The binder covers a largely helical surface of an acyl carrier protein from Phyllobacteriaceae, where nonpolar side chains lie among polar and charged ones. All structures and binding effects here are computed rather than measured, and they may be mistaken.

Target sequence: MRNNTAHTHLDDSVSAVRQMVADILLMPVERVDCHCELAQLPDWDSIVHLTLLMVIEERTGTELDIRKLKSTSSVAEVARMLDRPAATLH

Starting design, a three-helix minibinder of 68 residues: MFKLEFSEERPALQEEFEQYIRRIRKALSEARKNNGNPKAYFEIIREIRKEIKEEHPDFHEFLDELLS

## Variant 1

With p.Arg25Ala + p.Arg46Asp, predicted binding is greatly reduced from the start. Binder Arg25, in helix 1, originally grazes target Met54 and Glu57, while binder Arg46, in helix 2, rests on target Leu26. The variant cannot be placed reliably, so its contacts offer no explanation.

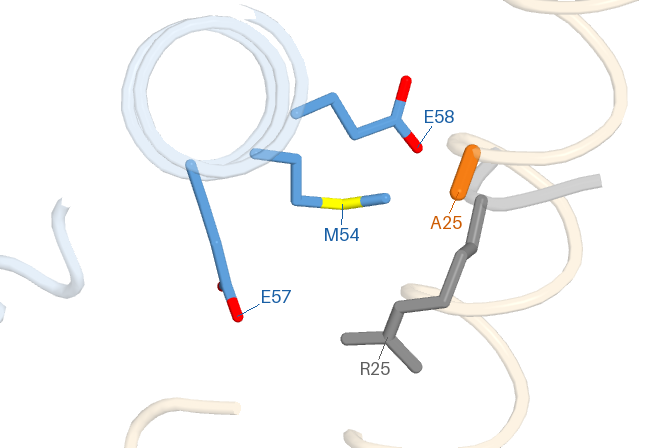
p.Arg25Ala near target Met54, Glu57 and Glu58, with the old side chain gray, the new one orange and target residues blue. These views use one predicted model apiece and draw its polar contacts as dashes; the text follows the consensus of the predictions, so the two can differ.

## Variant 2

The pair p.Tyr20Trp + p.Ile52Val is expected to hurt. Binder Tyr20, in helix 1, lies against target Ile47 and Leu50 and hydrogen-bonds to Thr51. Tryptophan, larger and lacking the hydroxyl, holds no lasting contact. Binder position 52 still meets target Ile47, so losing tyrosine seems the likelier cause.

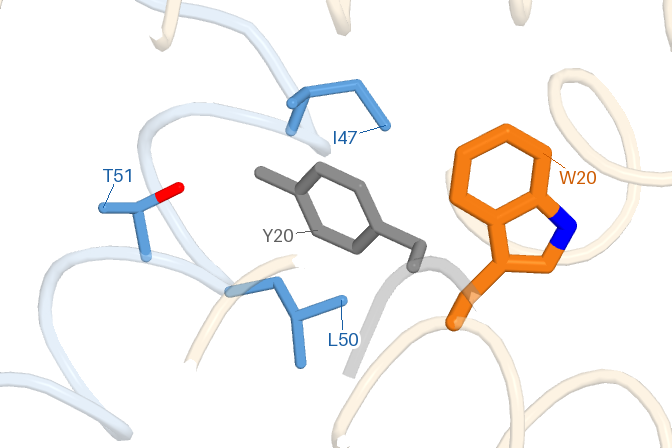
p.Tyr20Trp with target Ile47, Leu50 and Thr51.

## Variant 3

Computed binding goes up with p.Ile24Val + p.Leu67Phe, which becomes the running best. Binder position 24 stays against target Met54. In helix 3, Phe67 keeps leucine's contacts with target Ser46, His49 and Ile66 and adds Leu50 and Leu53. The ring may cover this mostly nonpolar patch better, though neither substitution is tested alone.

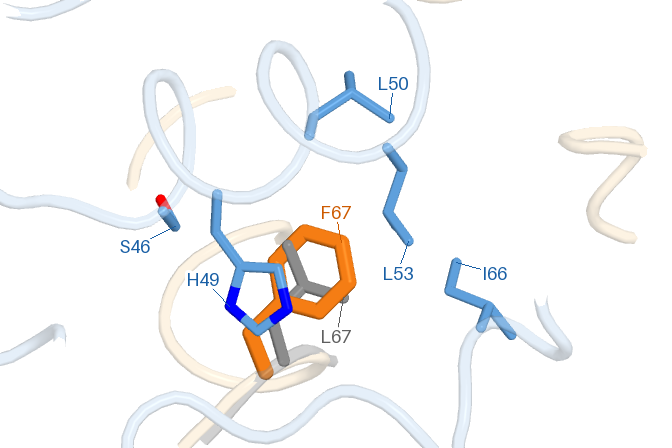
p.Leu67Phe with target Ser46, His49, Leu50, Leu53 and Ile66.

## Variant 4

The p.Arg32Gln + p.Phe42Met variant is less likely to bind, by the model. Neutral glutamine gives up the salt bridge from helix 1 to target Glu58. In helix 2, phenylalanine covers target Asp23, Ile24 and Val55, whereas methionine retains only Asp23. Either loss could matter.

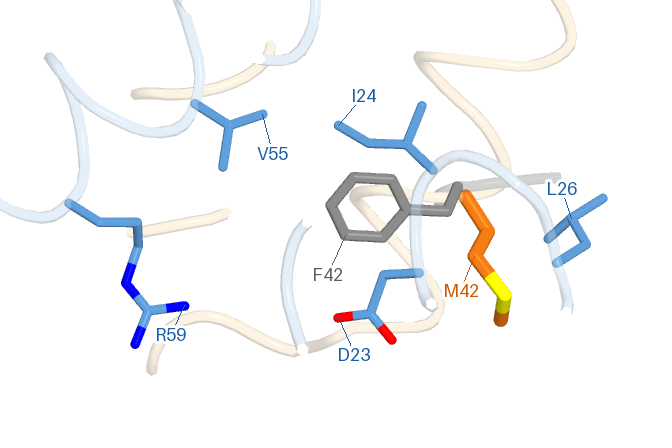
p.Phe42Met with target Asp23, Ile24, Leu26, Val55 and Arg59.

## Variant 5

After p.Gln14Met, predicted binding is essentially unchanged, and the running best stays. Neither side chain at this helix 1 position engages the target consistently.

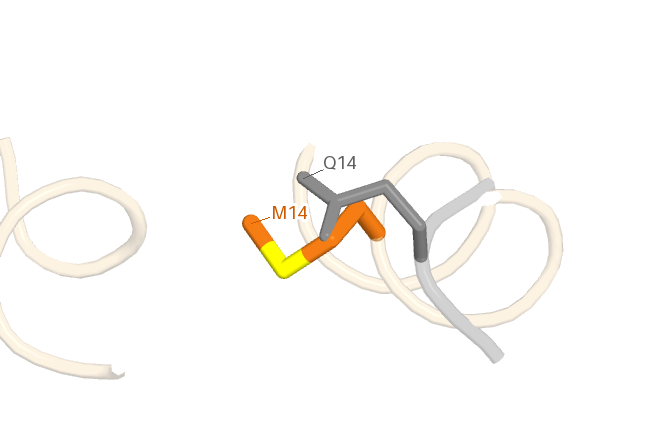
p.Gln14Met, with no target residue near enough to draw.

## Variant 6

The substitution p.Phe17Leu is expected to help and is carried forward. In helix 1, phenylalanine rests on target Leu50, which leucine only brushes. Elsewhere, binder Tyr20 gains target Met54 and binder Phe59 gains target Ile47, while some other contacts disappear. A smaller side chain may let the helices settle more favorably.

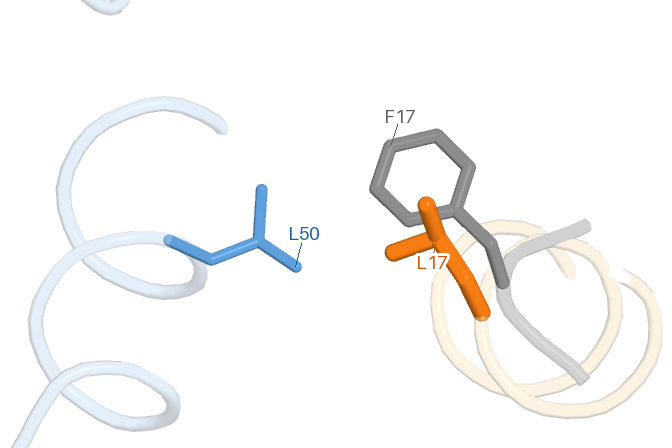
p.Phe17Leu beside target Leu50.

## Variant 7

With p.Arg49Phe, computed binding goes down sharply. Binder Arg49, in helix 2, lies along target Ile47 and Val48; phenylalanine keeps only Ile47. The salt bridge from binder Lys53 to target Asp45 also disappears. A flexible, positive side chain may suit this acid-bordered patch better than a rigid ring.

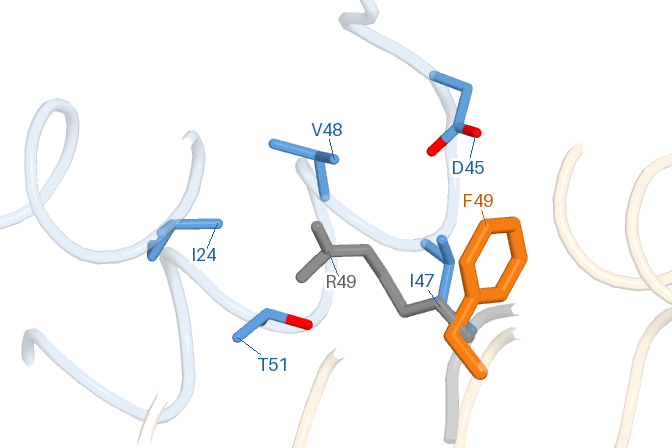
p.Arg49Phe with target Ile24, Asp45, Ile47, Val48 and Thr51.

## Variant 8

The pair p.Phe42Lys + p.Phe67Tyr is expected to hurt badly. Beforehand, binder Phe42 covers target Asp23, Ile24, Leu26 and Val55, and binder Phe67 covers target Ser46, His49, Leu50 and Ile66. Afterward, no dependable arrangement emerges. Burying a charge or a hydroxyl could be costly, but their effects cannot be separated.

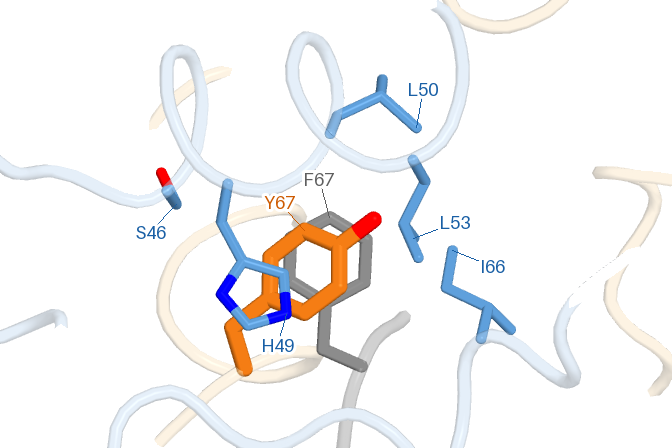
p.Phe67Tyr with target Ser46, His49, Leu50, Leu53 and Ile66.

## Variant 9

Predicted binding is greatly reduced by p.Phe42Leu + p.Arg46Phe. Leucine keeps target Asp23 and Ile24 but loses Leu26 and Val55, while binder position 46 still meets target Leu26. The cause may be thinner packing at binder position 42, the lost arginine charge, or both.

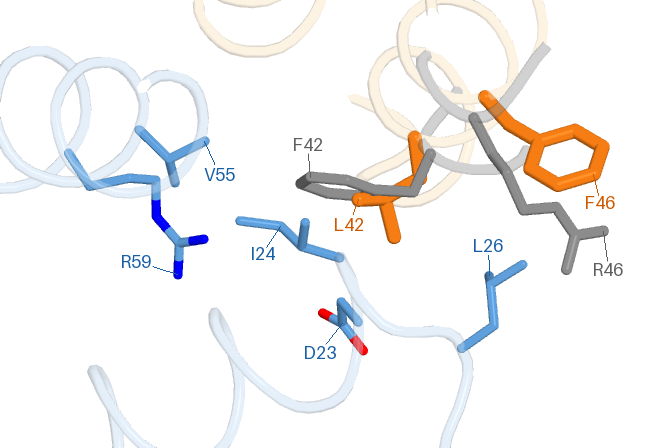
p.Phe42Leu + p.Arg46Phe with target Asp23, Ile24, Leu26 and Val55.

## Variant 10

The p.Asp64Asn variant is far less likely to bind, by the model. In helix 3, aspartate only skims target Ser46, whereas asparagine hydrogen-bonds to it, so the local contacts do not explain the result. The missing negative charge may matter, as may shifts elsewhere, such as binder Tyr20 leaving target Met54.

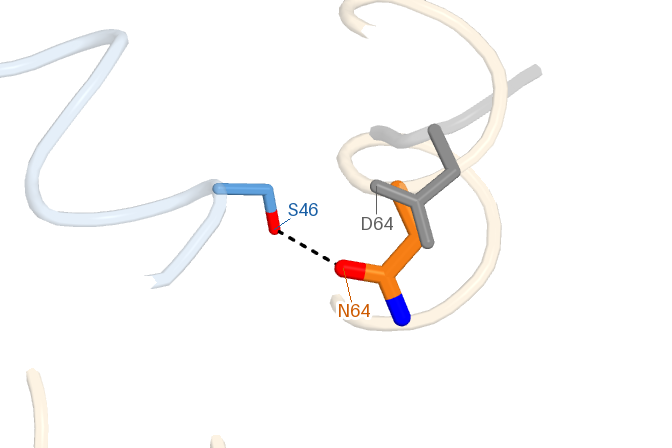
p.Asp64Asn beside target Ser46.

## Variant 11

With p.Met1His + p.Asp64Leu, computed binding goes down steeply. The binder's previously unengaged first residue gains a backbone hydrogen bond to target Glu63, and leucine settles against target Ser46. As in variant 10, closer contact accompanies a poorer result, again suggesting that aspartate's charge is useful.

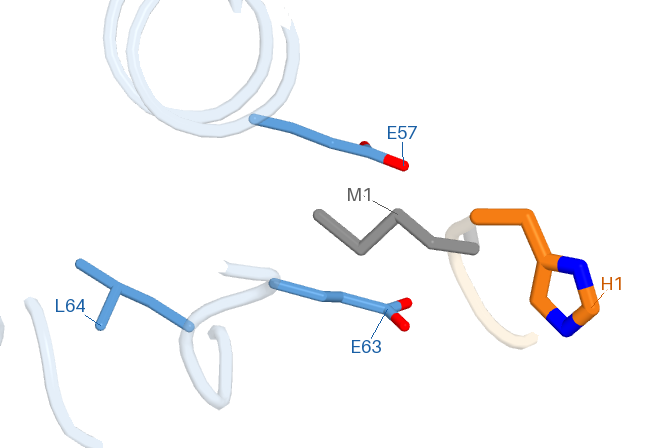
p.Met1His with target Glu57, Glu63 and Leu64.

## Variant 12

The combination p.Pro38Phe + p.Arg49Gly is expected to hurt. In helix 2, proline's faint contact with target Arg59 vanishes with phenylalanine. Glycine, having no side chain, loses target Val48 and scarcely reaches Ile47, which plausibly contributes to the decline.

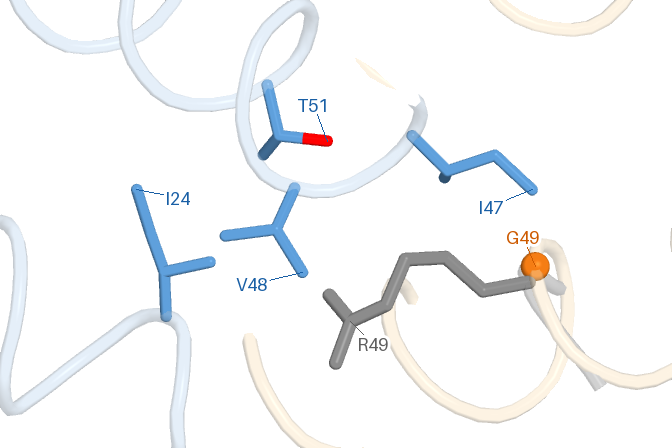
p.Arg49Gly with target Ile24, Ile47, Val48 and Thr51.

## Variant 13

Predicted binding is reduced by p.Met1Tyr. Unlike methionine, tyrosine in this terminal loop lies against target Glu57 and Glu63 and hydrogen-bonds to Glu57. However, binder Tyr20 leaves target Met54 and binder Phe59 leaves target Ile47. The gain at the tip may come at the expense of the helices' fit.

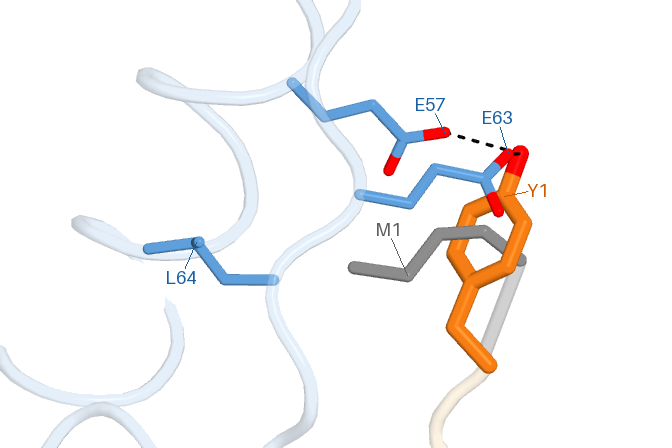
p.Met1Tyr with target Glu57, Glu63 and Leu64.

## Variant 14

With p.Pro38Lys, predicted binding is about the same, and the substitution is not kept. Where proline grazes target Arg59, lysine forms a salt bridge with target Asp23 but brings its positive charge near that same arginine. Attraction and repulsion may cancel.

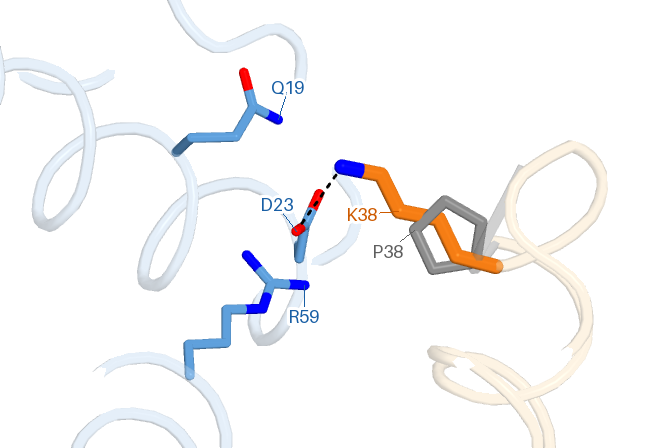
p.Pro38Lys with target Gln19, Asp23 and Arg59.

## Variant 15

Predicted binding is improved by p.Glu5Phe + p.Glu15Lys, and both enter the running best. Neither position, in the opening loop and helix 1 respectively, holds a stable target contact before or after, so contacts do not explain the gain. A less negative binder might suit this acidic target.

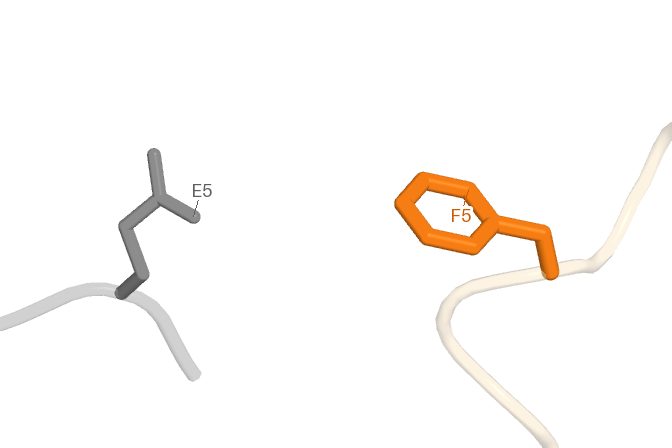
p.Glu5Phe, with the old binder overlaid on the new pose and no target residue near enough to draw.

## Variant 16

The substitution p.Ala40Lys leaves computed binding roughly level and is not retained. Neither residue at this helix 2 site engages the target steadily. Binder Phe67 loses target His49 without evident cost.

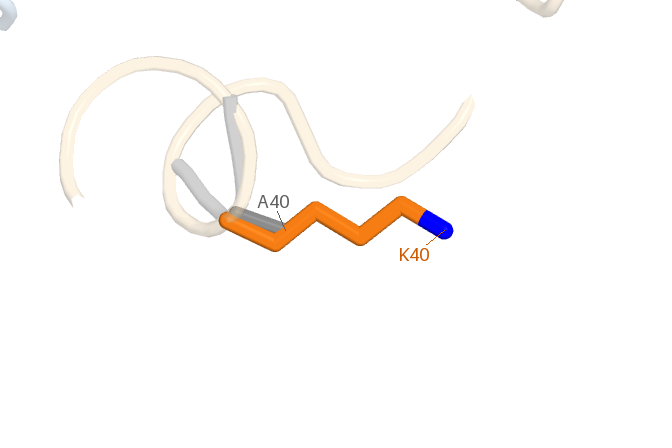
p.Ala40Lys, with no target residue close enough to show.

## Variant 17

The p.Pro38Lys + p.Arg49Phe variant is much less likely to bind, by the model. Lysine again pairs with target Asp23 near Arg59. Phenylalanine loses arginine's hydrogen bond to the backbone of target Ile24 and its contact with Val48. Variants 7 and 14 point to the arginine replacement as the likelier cause.

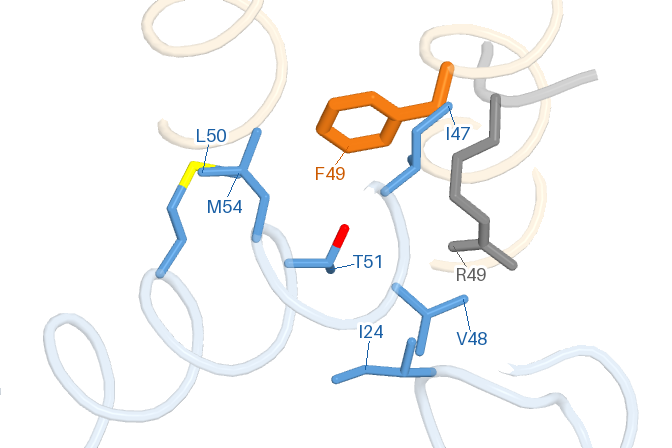
p.Arg49Phe with target Ile24, Ile47, Val48, Leu50, Thr51 and Met54.

## Variant 18

Computed binding goes far down with p.Pro38Lys + p.Phe42Leu. Lysine bridges to target Asp23, but leucine gives up the ring's contacts with target Ile24, Leu26 and Val55. Since lysine alone makes little difference in variant 14, lost nonpolar packing is the probable explanation.

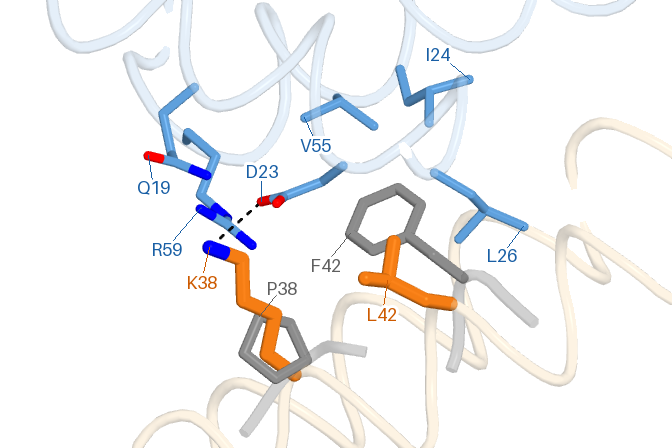
p.Pro38Lys + p.Phe42Leu with target Asp23, Ile24, Leu26, Val55 and Arg59.

## Variant 19

Made alone on the updated running best, p.Arg49Phe is expected to hurt severely. The ring keeps target Ile47 and Val48 and adds Thr51, but cannot donate arginine's hydrogen bond to the backbone of target Ile24. Nonpolar contact apparently cannot replace the charged, polar tip.

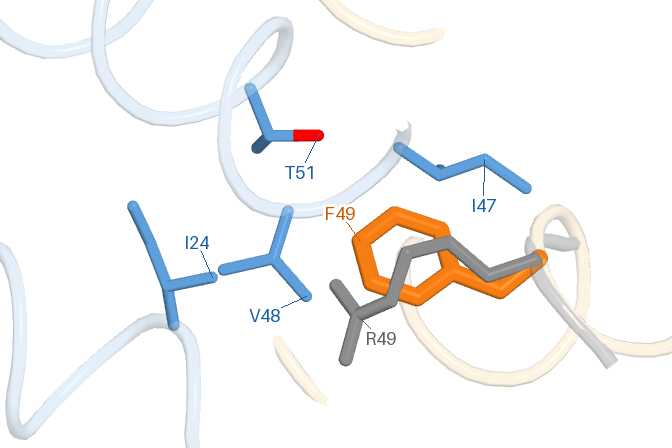
p.Arg49Phe with target Ile24, Ile47, Val48 and Thr51.

## The overall best design

The overall best comes from variant 15 and carries p.Glu5Phe + p.Glu15Lys + p.Phe17Leu + p.Ile24Val + p.Leu67Phe. Its predicted binding is greatly improved over the start, and its interface is modelled with confidence.

Final sequence: MFKLFFSEERPALQKELEQYIRRVRKALSEARKNNGNPKAYFEIIREIRKEIKEEHPDFHEFLDELFS

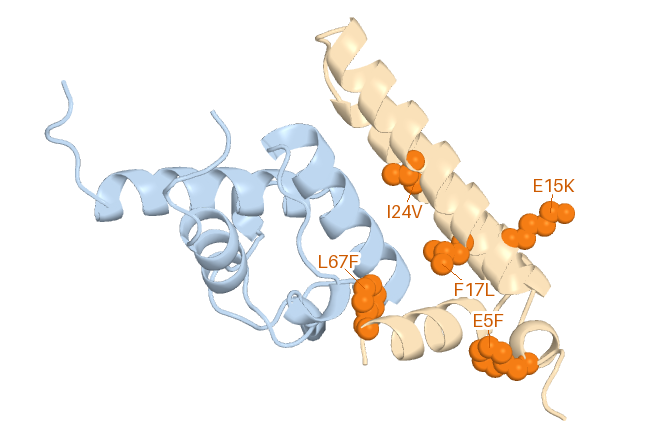
The final complex, with the target pale blue, the binder pale orange and side chains that differ from the start as orange spheres.

## What this target wants

The predictions favor nonpolar packing bordered by polar links. In binder helix 1, they favor Tyr20, whose ring covers target Ile47, Leu50 and Met54 while it hydrogen-bonds to Thr51, and leucine over phenylalanine at binder position 17. The binder's aliphatic Ile21, Val24 and Leu28 gather around target Met54, and binder Arg25 and Arg32 pair with target Glu57 and Glu58.

In helices 2 and 3, they favor binder Phe42 over target Ile24, Leu26 and Val55, and binder Phe67 against target Leu50 and Ile66, though both rings are tested only alongside other substitutions. Single substitutions support binder Arg49, which combines packing with hydrogen bonding, and an acidic binder Asp64 beside target Ser46.

The predictions argue against replacing binder Tyr20 with tryptophan, giving up the ring at binder position 42, or removing the charge at binder positions 49 and 64. They also give no reason to pursue extra contacts from binder positions 1 and 38, where new hydrogen bonds or salt bridges bring no computed gain.